Interviewer: The target is a Fido domain-containing protein from Bacillota.

Target sequence: MLTRQQNIFLAKKTFTELVFNTAYIEGCNVTFPQTQTIIDGAVVSGISVDDIQTVLNLRDGWKFVINSVDATLTLEYICKINEYVSRNESLEWGVLRKGTVGVGDFIPSIPIKENVLKEIERINGINNPIDKALEYFAYACKQQLFWDGNKRTSTMVASKILIENGEGILTIGKDNAEEFNVTLNNWYLKNELQPLKDCLRKCIRTLEI

Starting minibinder: MTLDGELAEFKRFASRAGDPKMRAAAEEIAAVLDDRANFTPHSLKLRIYRIVREAGDMPELVEAARKVIRFL

Predicted complex (target, then binder):
């Protein structure tokens, strides 16, 4: 277990990896070196404006998380992350969706604010930080709180919980992407939670000593 | 349902839209989807949402677009 400050340092040292992995899972067509160049504010060729916008949004979302790990996990905090990651990419951003969304045949009910607040309270009451982070991820993804950016937002919120408590950083990379997509889909359609959590545990980046 | 099935349904929606603004937006979305080999699923979704936002609040267009977006 790291101190909070050691975990913040790890997040800063792996910053490009965090942005790249999040972009990769969203299907952005960027390489790790291109991601670094975009983060540094330099010009890249051969990348769509759409993918550059997404990388910059992810950069700003991860910066916000790293600089705010001390904040209380509230709906307002979660919405702020969604604003960073999905601004100009969705119908609305930074607010609970008011209409239907879906992933293939999975169509979750529209989130009701009172129920979302109760779930955040329940999750905040979980004592083990890893269990708290993974429970948040599973809940928020399946409820589809937002018009878009649900995976990105959930990854960053789960990472906020982990970093705050010295338990690493959730970052889903290329090597785990297939298992992640399969277990997430089975969580949506078959309520198979544990395989998703087992996959996510493999994706917790920590400091090797 | 499949992406091809949803695309066919979306094109029928576009051809039957009475409102000129809705029809123009739906036709633009259909053109983006016809060119989908040149874009990632993420970029397609981004472009479709942009067209919907620029067309204004049109609930029927939003619903039709979301049926396709779910399969991207």
């Amino acid at each position: 277990m790291l101190t909070r400050q050691q975990n913040i340092f790890l997040a800063k040292k792996t910053f490009t990896e965090l942005v790249f992995n999040t972009a990769y899972i969203e299907g952005c067509n960027v390489t790790f070196p291109q991601t670094q160049t975009i983060i540094d504010g330099a010009v890249v060729s051969g990348i769509s404006v759409d993918d550059i916008q997404t990388v910059l949004n992810l950069r700003d979302g991860w910066k916000f998380v790293i600089n705010s790990v001390d904040a209380t996990l509230t709906l307002e905090y979660i919405c702020k992350i969604n604003e960073y990651v999905s601004r100009n990419e969705s119908l609305e951003w930074g607010v609970l969706r008011k209409g239907t969304v879906g992933v293939g045949d999975f169509i979750p009910s529209i989130p009701i604010k009172e129920n979302v607040l109760k779930e955040i309270e329940r999750i905040n009451g979980i004592n083990n930080p890893i269990d708290k982070a993974l429970e948040y991820f599973a809940y928020a993804c399946k409820q589809q709180l937002f018009w878009d950016g649900n995976k990105r937002t959930s990854t960053m919120v789960a990472s906020k919980i982990l970093i705050e408590n010295g338990e690493g950083i959730l970052t889903i990379g290329k090597d785990n992407a297939e298992e992640f997509n399969v277990t997430l889909n089975n969580w949506y359609l078959k309520n198979e939670l544990q395989p998703l959590k087992d996959c996510l545990r493999k994706c917790i980046r920590t400091l090797e000593i | 349902m499949t992406l091809d099935g949803e695309l066919a349904e979306f094109k029928r929606f576009a051809s039957r839209a009475g409102d000129p603004k809705m029809r123009a937006a739906a036709e633009e979305i259909a053109a983006v989807l016809d060119d989908r080999a040149n874009f990632t699923p993420h970029s397609l979704k981004l472009r479709i949402y942009r067209i919907v936002r620029e067309a204004g609040d049109m609930p029927e267009l939003v619903e039709a677009a979301r049926k396709v977006i779910r399969f991207l």

Designer: Every structure and binding effect described here is a computed prediction, with no measurement behind it.

Interviewer: What happens with Phe71Thr in the binder?

Designer: Phe71, in helix 4, rests against the target's Gly104. Computed binding goes down with the swap. Threonine finds no steady partner, probably because it is too short to cover that glycine. The starting design remains the baseline.

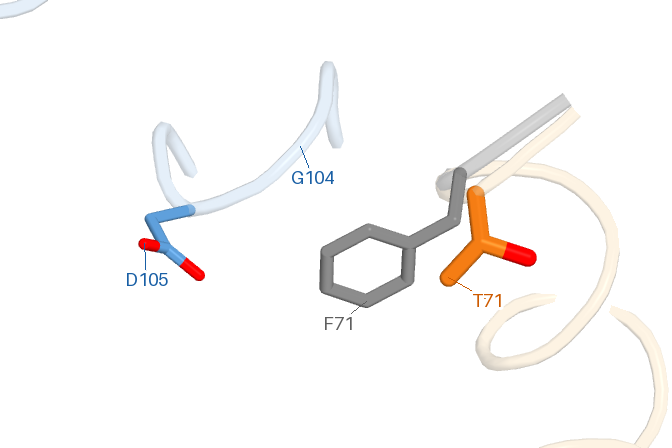
Phe71Thr beside target Gly104 and Asp105, with the old side chain gray, the new one orange and target residues blue. The close-ups each come from a single predicted structure, whose polar contacts are dashed; some don't hold up in repeat predictions, and the text doesn't count them.

Interviewer: And Arg70Lys, next door?

Designer: Arg70 touches the target's Gly102 and Ile107, and its backbone hydrogen-bonds to that of target Gly104. The swap is predicted to be very damaging. No reliable bound arrangement emerges, so contacts cannot explain it, though positive charge alone seems insufficient here.

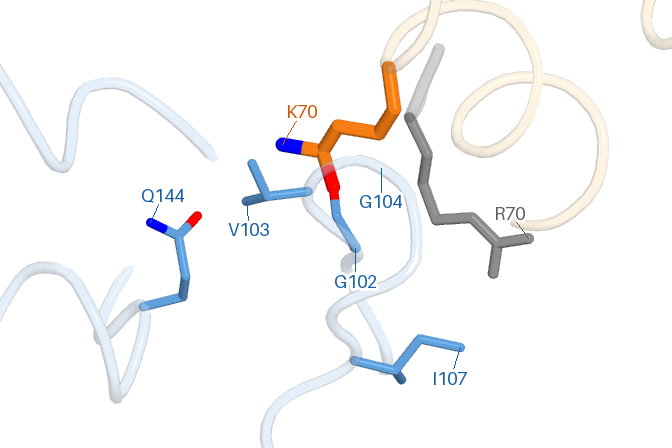
Arg70Lys near target Gly102, Gly104 and Ile107.

Interviewer: What about Phe13Trp?

Designer: Phe13 sits in helix 1, with no lasting target contact. The swap is predicted to be harmless. Tryptophan also stays clear of the target, and although some contacts shift elsewhere, the baseline stands.

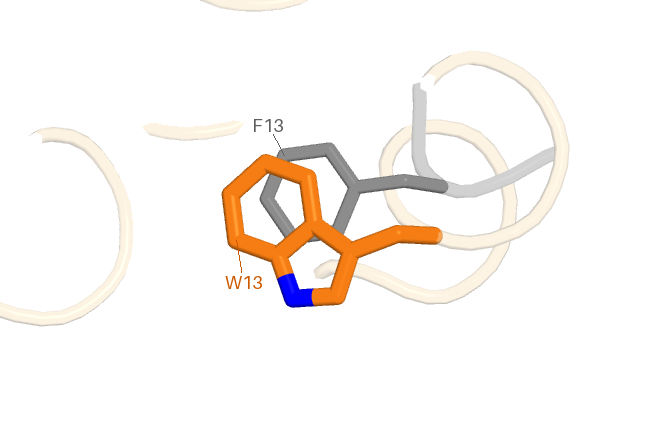
Phe13Trp, with no target residue near enough to draw.

Interviewer: How does Tyr49Phe fare?

Designer: Tyr49, in helix 3, lies against the target's Glu89, Ser90 and Leu91. Predicted affinity decreases sharply. Without the hydroxyl, the ring loses Glu89, and the binder's Ser43 loses its hydrogen bond to target Asp50. With other contacts also slipping, this suggests a disturbance beyond the ring itself.

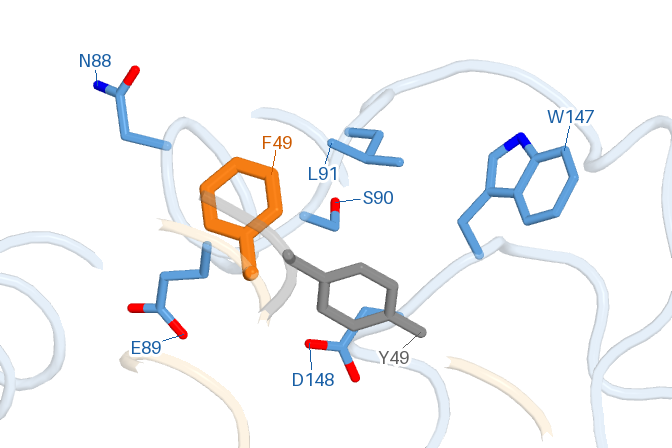
Tyr49Phe beside target Glu89, Ser90 and Leu91.

Interviewer: What does Leu46Ile do?

Designer: Leu46, also in helix 3, contacts the target's Asp50 and Glu89. This step is predicted to boost binding and becomes the baseline. Isoleucine keeps both partners, while the binder's His42 gains a hydrogen bond to target Glu89, and its Tyr49 gains one to the backbone of target Trp147. The binder's Lys45 no longer presses on target Asp148 or sits near the like charge of target Arg152. Branching closer to the backbone may seat the helix better.

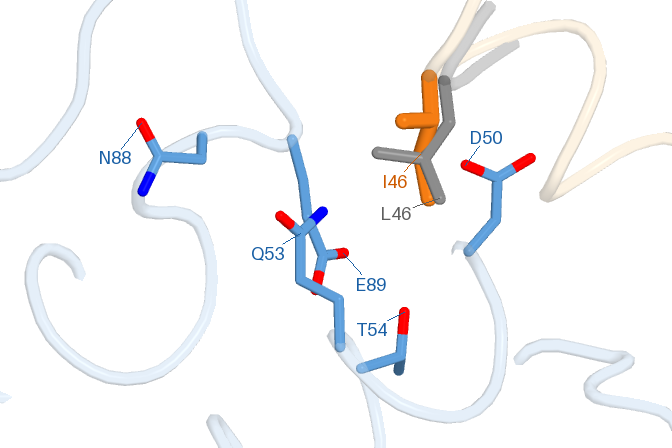
Leu46Ile among target Asp50, Thr54 and Glu89.

Interviewer: What comes of reversing a charge with Arg70Glu?

Designer: Here Arg70 touches the target's Gly102 and hydrogen-bonds to the backbone of its Gly104. The reversal is predicted to be harmful. Glutamate bonds to the Gly102 backbone instead, and both it and the binder's Phe71 lose hold of Gly104. The end of helix 4 may sit less well on this target loop.

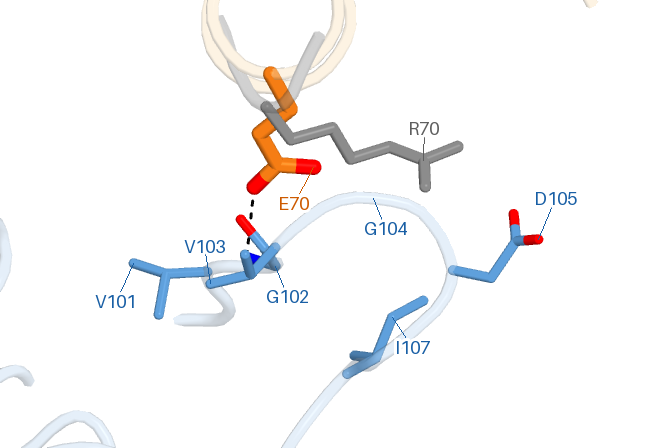
Arg70Glu near target Gly102, Gly104 and Asp105.

Interviewer: And Arg66Leu?

Designer: Arg66, in helix 4, contacts the target's Thr100, Val101 and Trp147, with a hydrogen bond to the Thr100 backbone. Predicted affinity increases, so leucine joins the baseline. It touches only Trp147, while the binder's Tyr49 switches its hydrogen bond to target Asp148. An uncharged side chain may suit this spot beside an aromatic ring, since arginine is costly to pull out of water.

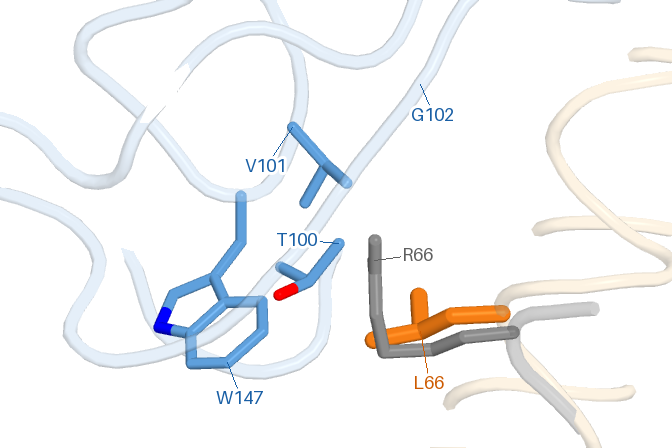
Arg66Leu beside target Thr100, Val101 and Trp147.

Interviewer: What about more bulk there, with Leu66Trp?

Designer: Leu66 leans on the target's Trp147. Computed binding stays about level, and leucine is retained. Tryptophan reaches target Thr100 and Ile107 instead, while the binder's Val62 takes up the Trp147 contact, perhaps an even trade.

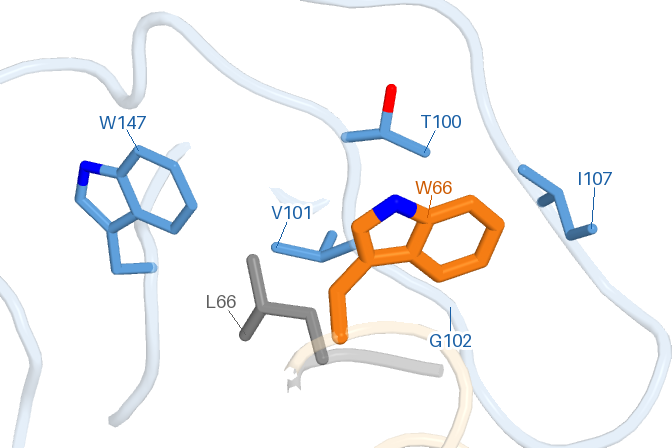
Leu66Trp among target Thr100, Ile107 and Trp147.

Interviewer: How does Arg53Trp turn out?

Designer: Arg53, in helix 3, hydrogen-bonds to the backbone of the target's Ser90 and lies along its Leu91 and Trp93. The swap is predicted to diminish binding. Tryptophan holds none of these contacts. Its rigid ring probably cannot replace a flexible chain that both covers nonpolar surface and reaches a backbone oxygen.

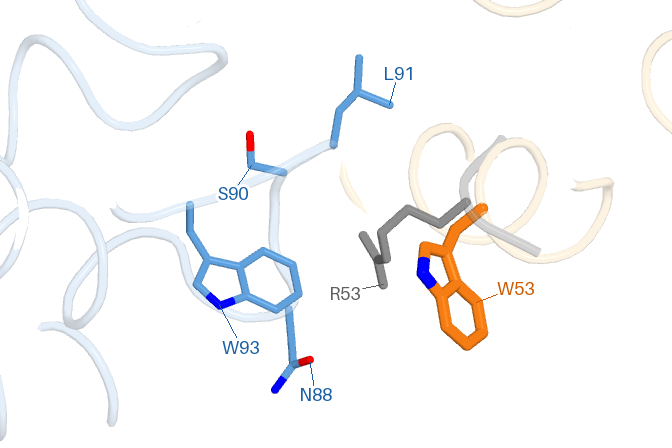
Arg53Trp near target Ser90, Leu91 and Trp93.

Interviewer: What does Tyr49Phe do on the current baseline?

Designer: Tyr49 now touches the target's Glu89, Ser90, Leu91 and Asp148, hydrogen-bonding to the last. This time the swap is predicted to be tolerated, though tyrosine stays. Phenylalanine loses the bond but keeps those packing partners. With Ile46 and Leu66 in the binder, the ring may depend less on its hydroxyl, so one swap can behave differently in different surroundings.

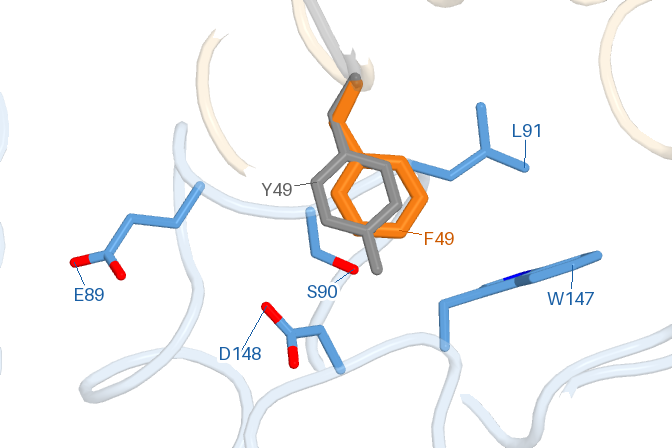
Tyr49Phe beside target Glu89, Leu91 and Asp148.

Interviewer: And Phe71Arg?

Designer: Phe71 still covers the target's Gly104. Predicted affinity is essentially unchanged, so the swap is not kept. Arginine preserves that contact and adds a salt bridge to target Asp105, which may be worth little because water competes for both charges.

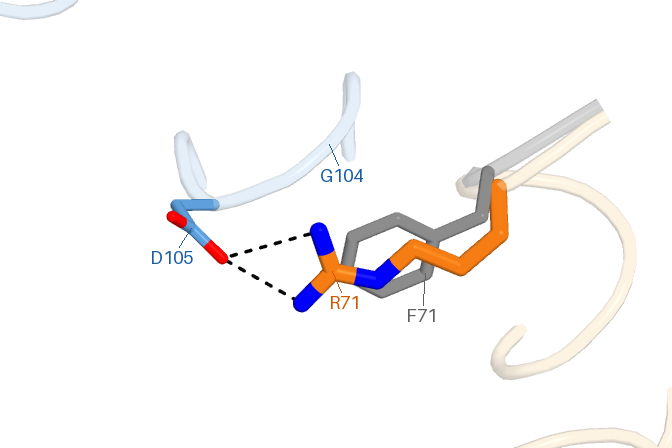
Phe71Arg beside target Gly104 and Asp105.

Interviewer: What happens with Arg70Ser?

Designer: Arg70 contacts the target's Gly102 and Ile107, and bonds to the Gly104 backbone through both its side chain and its own backbone. Serine is predicted to be harmless, without displacing the baseline. It keeps the Gly102 contact and the bond between backbones, suggesting that these matter more than length or charge.

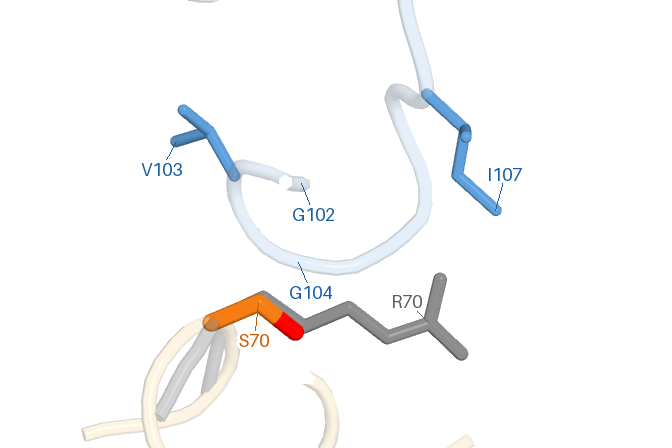
Arg70Ser near target Gly102, Gly104 and Ile107.

Interviewer: How about His42Glu?

Designer: His42, in helix 3, sits against the target's Thr54 and hydrogen-bonds to both it and target Glu89. Computed binding goes down steeply. The variant has no trustworthy placement on the target. A plausible cause is repulsion, since the new negative charge would face the target's Glu26, Asp51 and Glu89.

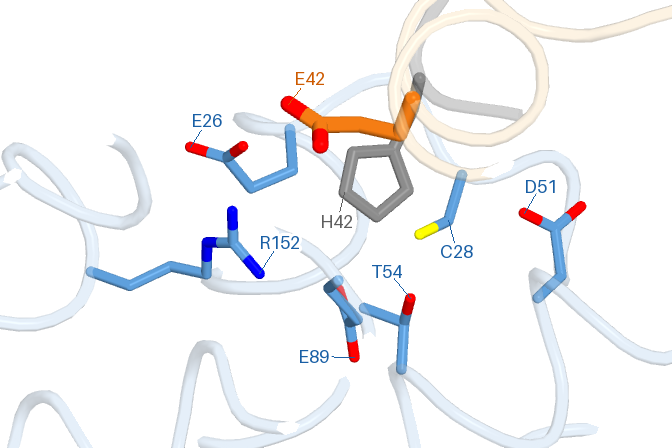
His42Glu overlaid on the baseline's pose, near target Glu26, Asp51, Thr54 and Glu89.

Interviewer: And Phe13Trp on this baseline?

Designer: Phe13 still has no steady partner on the target. The step is predicted to be neutral and is not carried forward. Tryptophan makes no lasting contact either, as fits a position away from the interface.

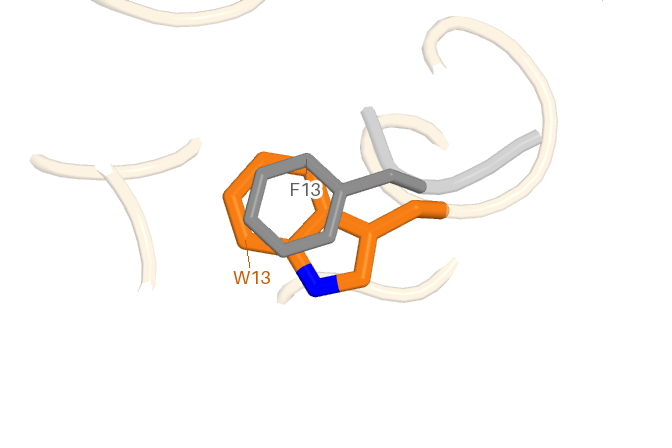
Phe13Trp in the binder, with no target residue within drawing range.

Interviewer: What does Arg70His give?

Designer: Arg70 has its contacts with target Gly102 and Ile107 and its bonds to target Gly104. Predicted affinity decreases. Histidine retains the bond between backbones, touches target Val101 and Gly102, and hydrogen-bonds to the Gly102 backbone, as glutamate does. That arrangement may suit the loop less well, but the contacts do not clearly explain why serine fares better.

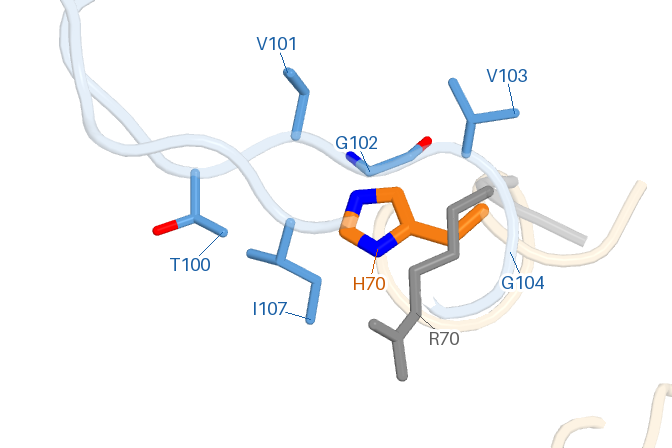
Arg70His among target Val101, Gly102 and Gly104.

Interviewer: And Phe71Met?

Designer: The Phe71 ring lies on the target's Gly104. Methionine is predicted to be tolerated, and the baseline is unchanged. It makes the same contact. Since arginine does too and threonine does not, reach seems to matter more here than aromaticity.

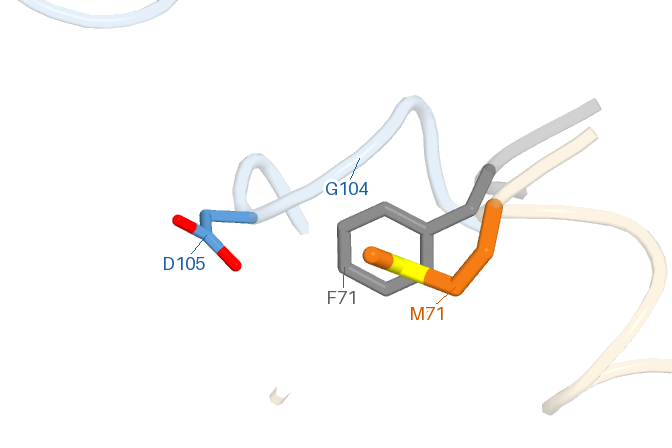
Phe71Met beside target Gly104 and Asp105.

Interviewer: What about Asp57Lys together with Leu66Gln?

Designer: Asp57, in a binder loop, has no steady target contact, while Leu66 touches the target's Trp147. The pair is predicted to be advantageous, and both enter the baseline. Lys57 lies against target Leu91 and forms a salt bridge with target Glu92. Gln66 touches target Val101 as well as Trp147.

Elsewhere, the binder's Val62 meets Trp147, its Tyr49 returns to bonding with that residue's backbone, and its His42 loses the bond to target Glu89. Replacing a negative charge with a positive one near Glu92 plausibly helps, but neither swap appears alone, so the credit cannot be divided.

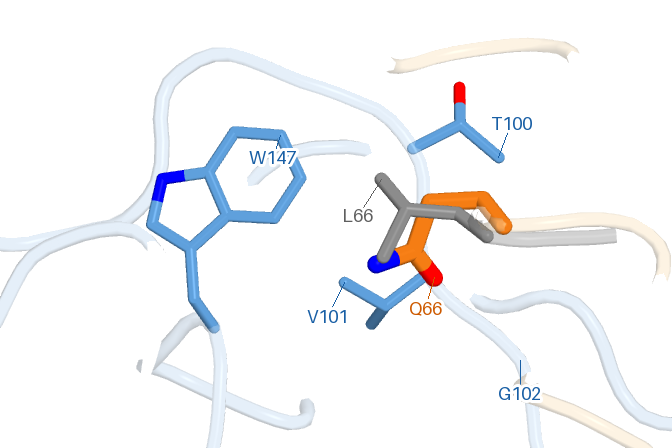
Leu66Gln beside target Val101 and Trp147.

Interviewer: And Tyr49Leu together with Arg70Trp?

Designer: Tyr49 contacts the target's Glu89, Ser90, Leu91 and Asp148 and bonds to its Trp147 backbone. Arg70 holds target Gly102 and Gly104. This step is predicted to diminish binding greatly. Leu49 keeps only Ser90, whereas Trp70 spreads over target Thr100, Val101, Gly102 and Ile107 and retains the bond between backbones. Losing the ring at position 49 may be costly, but either swap could be responsible.

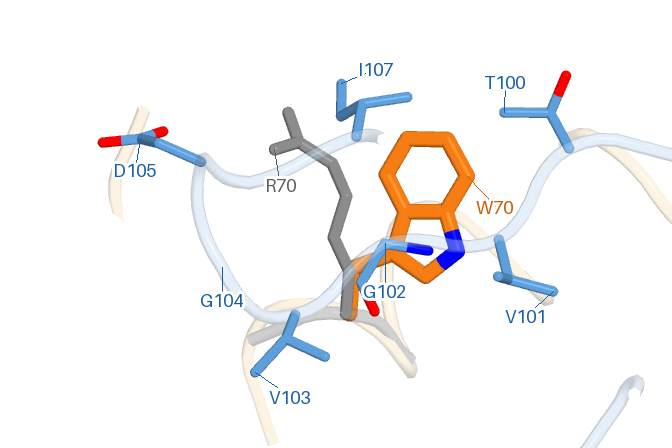
Arg70Trp among target Thr100, Val101, Gly102, Gly104 and Ile107.

Interviewer: Which design ranks highest overall?

Designer: The one carrying Leu46Ile, Asp57Lys and Arg66Gln relative to the start. Its predicted binding is far better than the starting design's, and its interface is modelled with confidence.

Final sequence: MTLDGELAEFKRFASRAGDPKMRAAAEEIAAVLDDRANFTPHSLKIRIYRIVREAGKMPELVEAAQKVIRFL

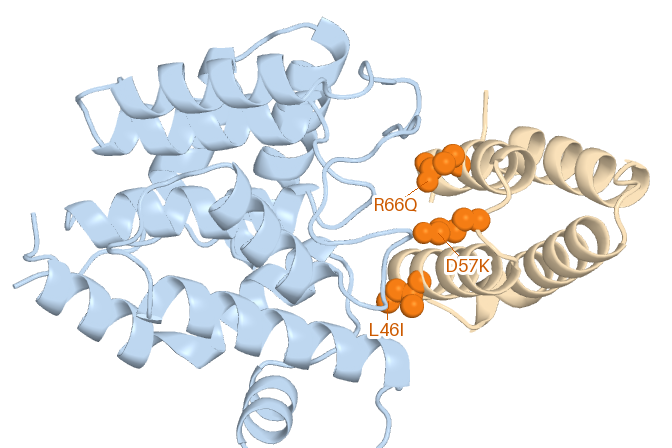
The final complex, with the target pale blue, the binder pale orange and side chains that differ from the start as orange spheres.

Interviewer: What does this target want from a binder?

Designer: The predictions favor a helix 3 that meets the target's acidic surface with positive and polar groups. The binder's Ser43, Arg47 and Arg50 engage target Asp50, its Lys45 pairs with target Asp148, and its His42 bonds to target Thr54. They favor isoleucine over leucine at binder position 46, an aromatic ring at 49, most safely tyrosine, and arginine at 53 for the target loop around Leu91.

Lysine at 57 and glutamine at 66 are favored as a pair, and uncharged side chains appear to suit 66, beside target Trp147. Helix 4 should also hold the target loop around Gly104, with arginine or serine at 70 and a long side chain at 71, such as phenylalanine, methionine or arginine.

The predictions argue against glutamate at 42, tryptophan at 53, threonine at 71, and lysine, glutamate or histidine at 70, as well as leucine at 49 combined with tryptophan at 70.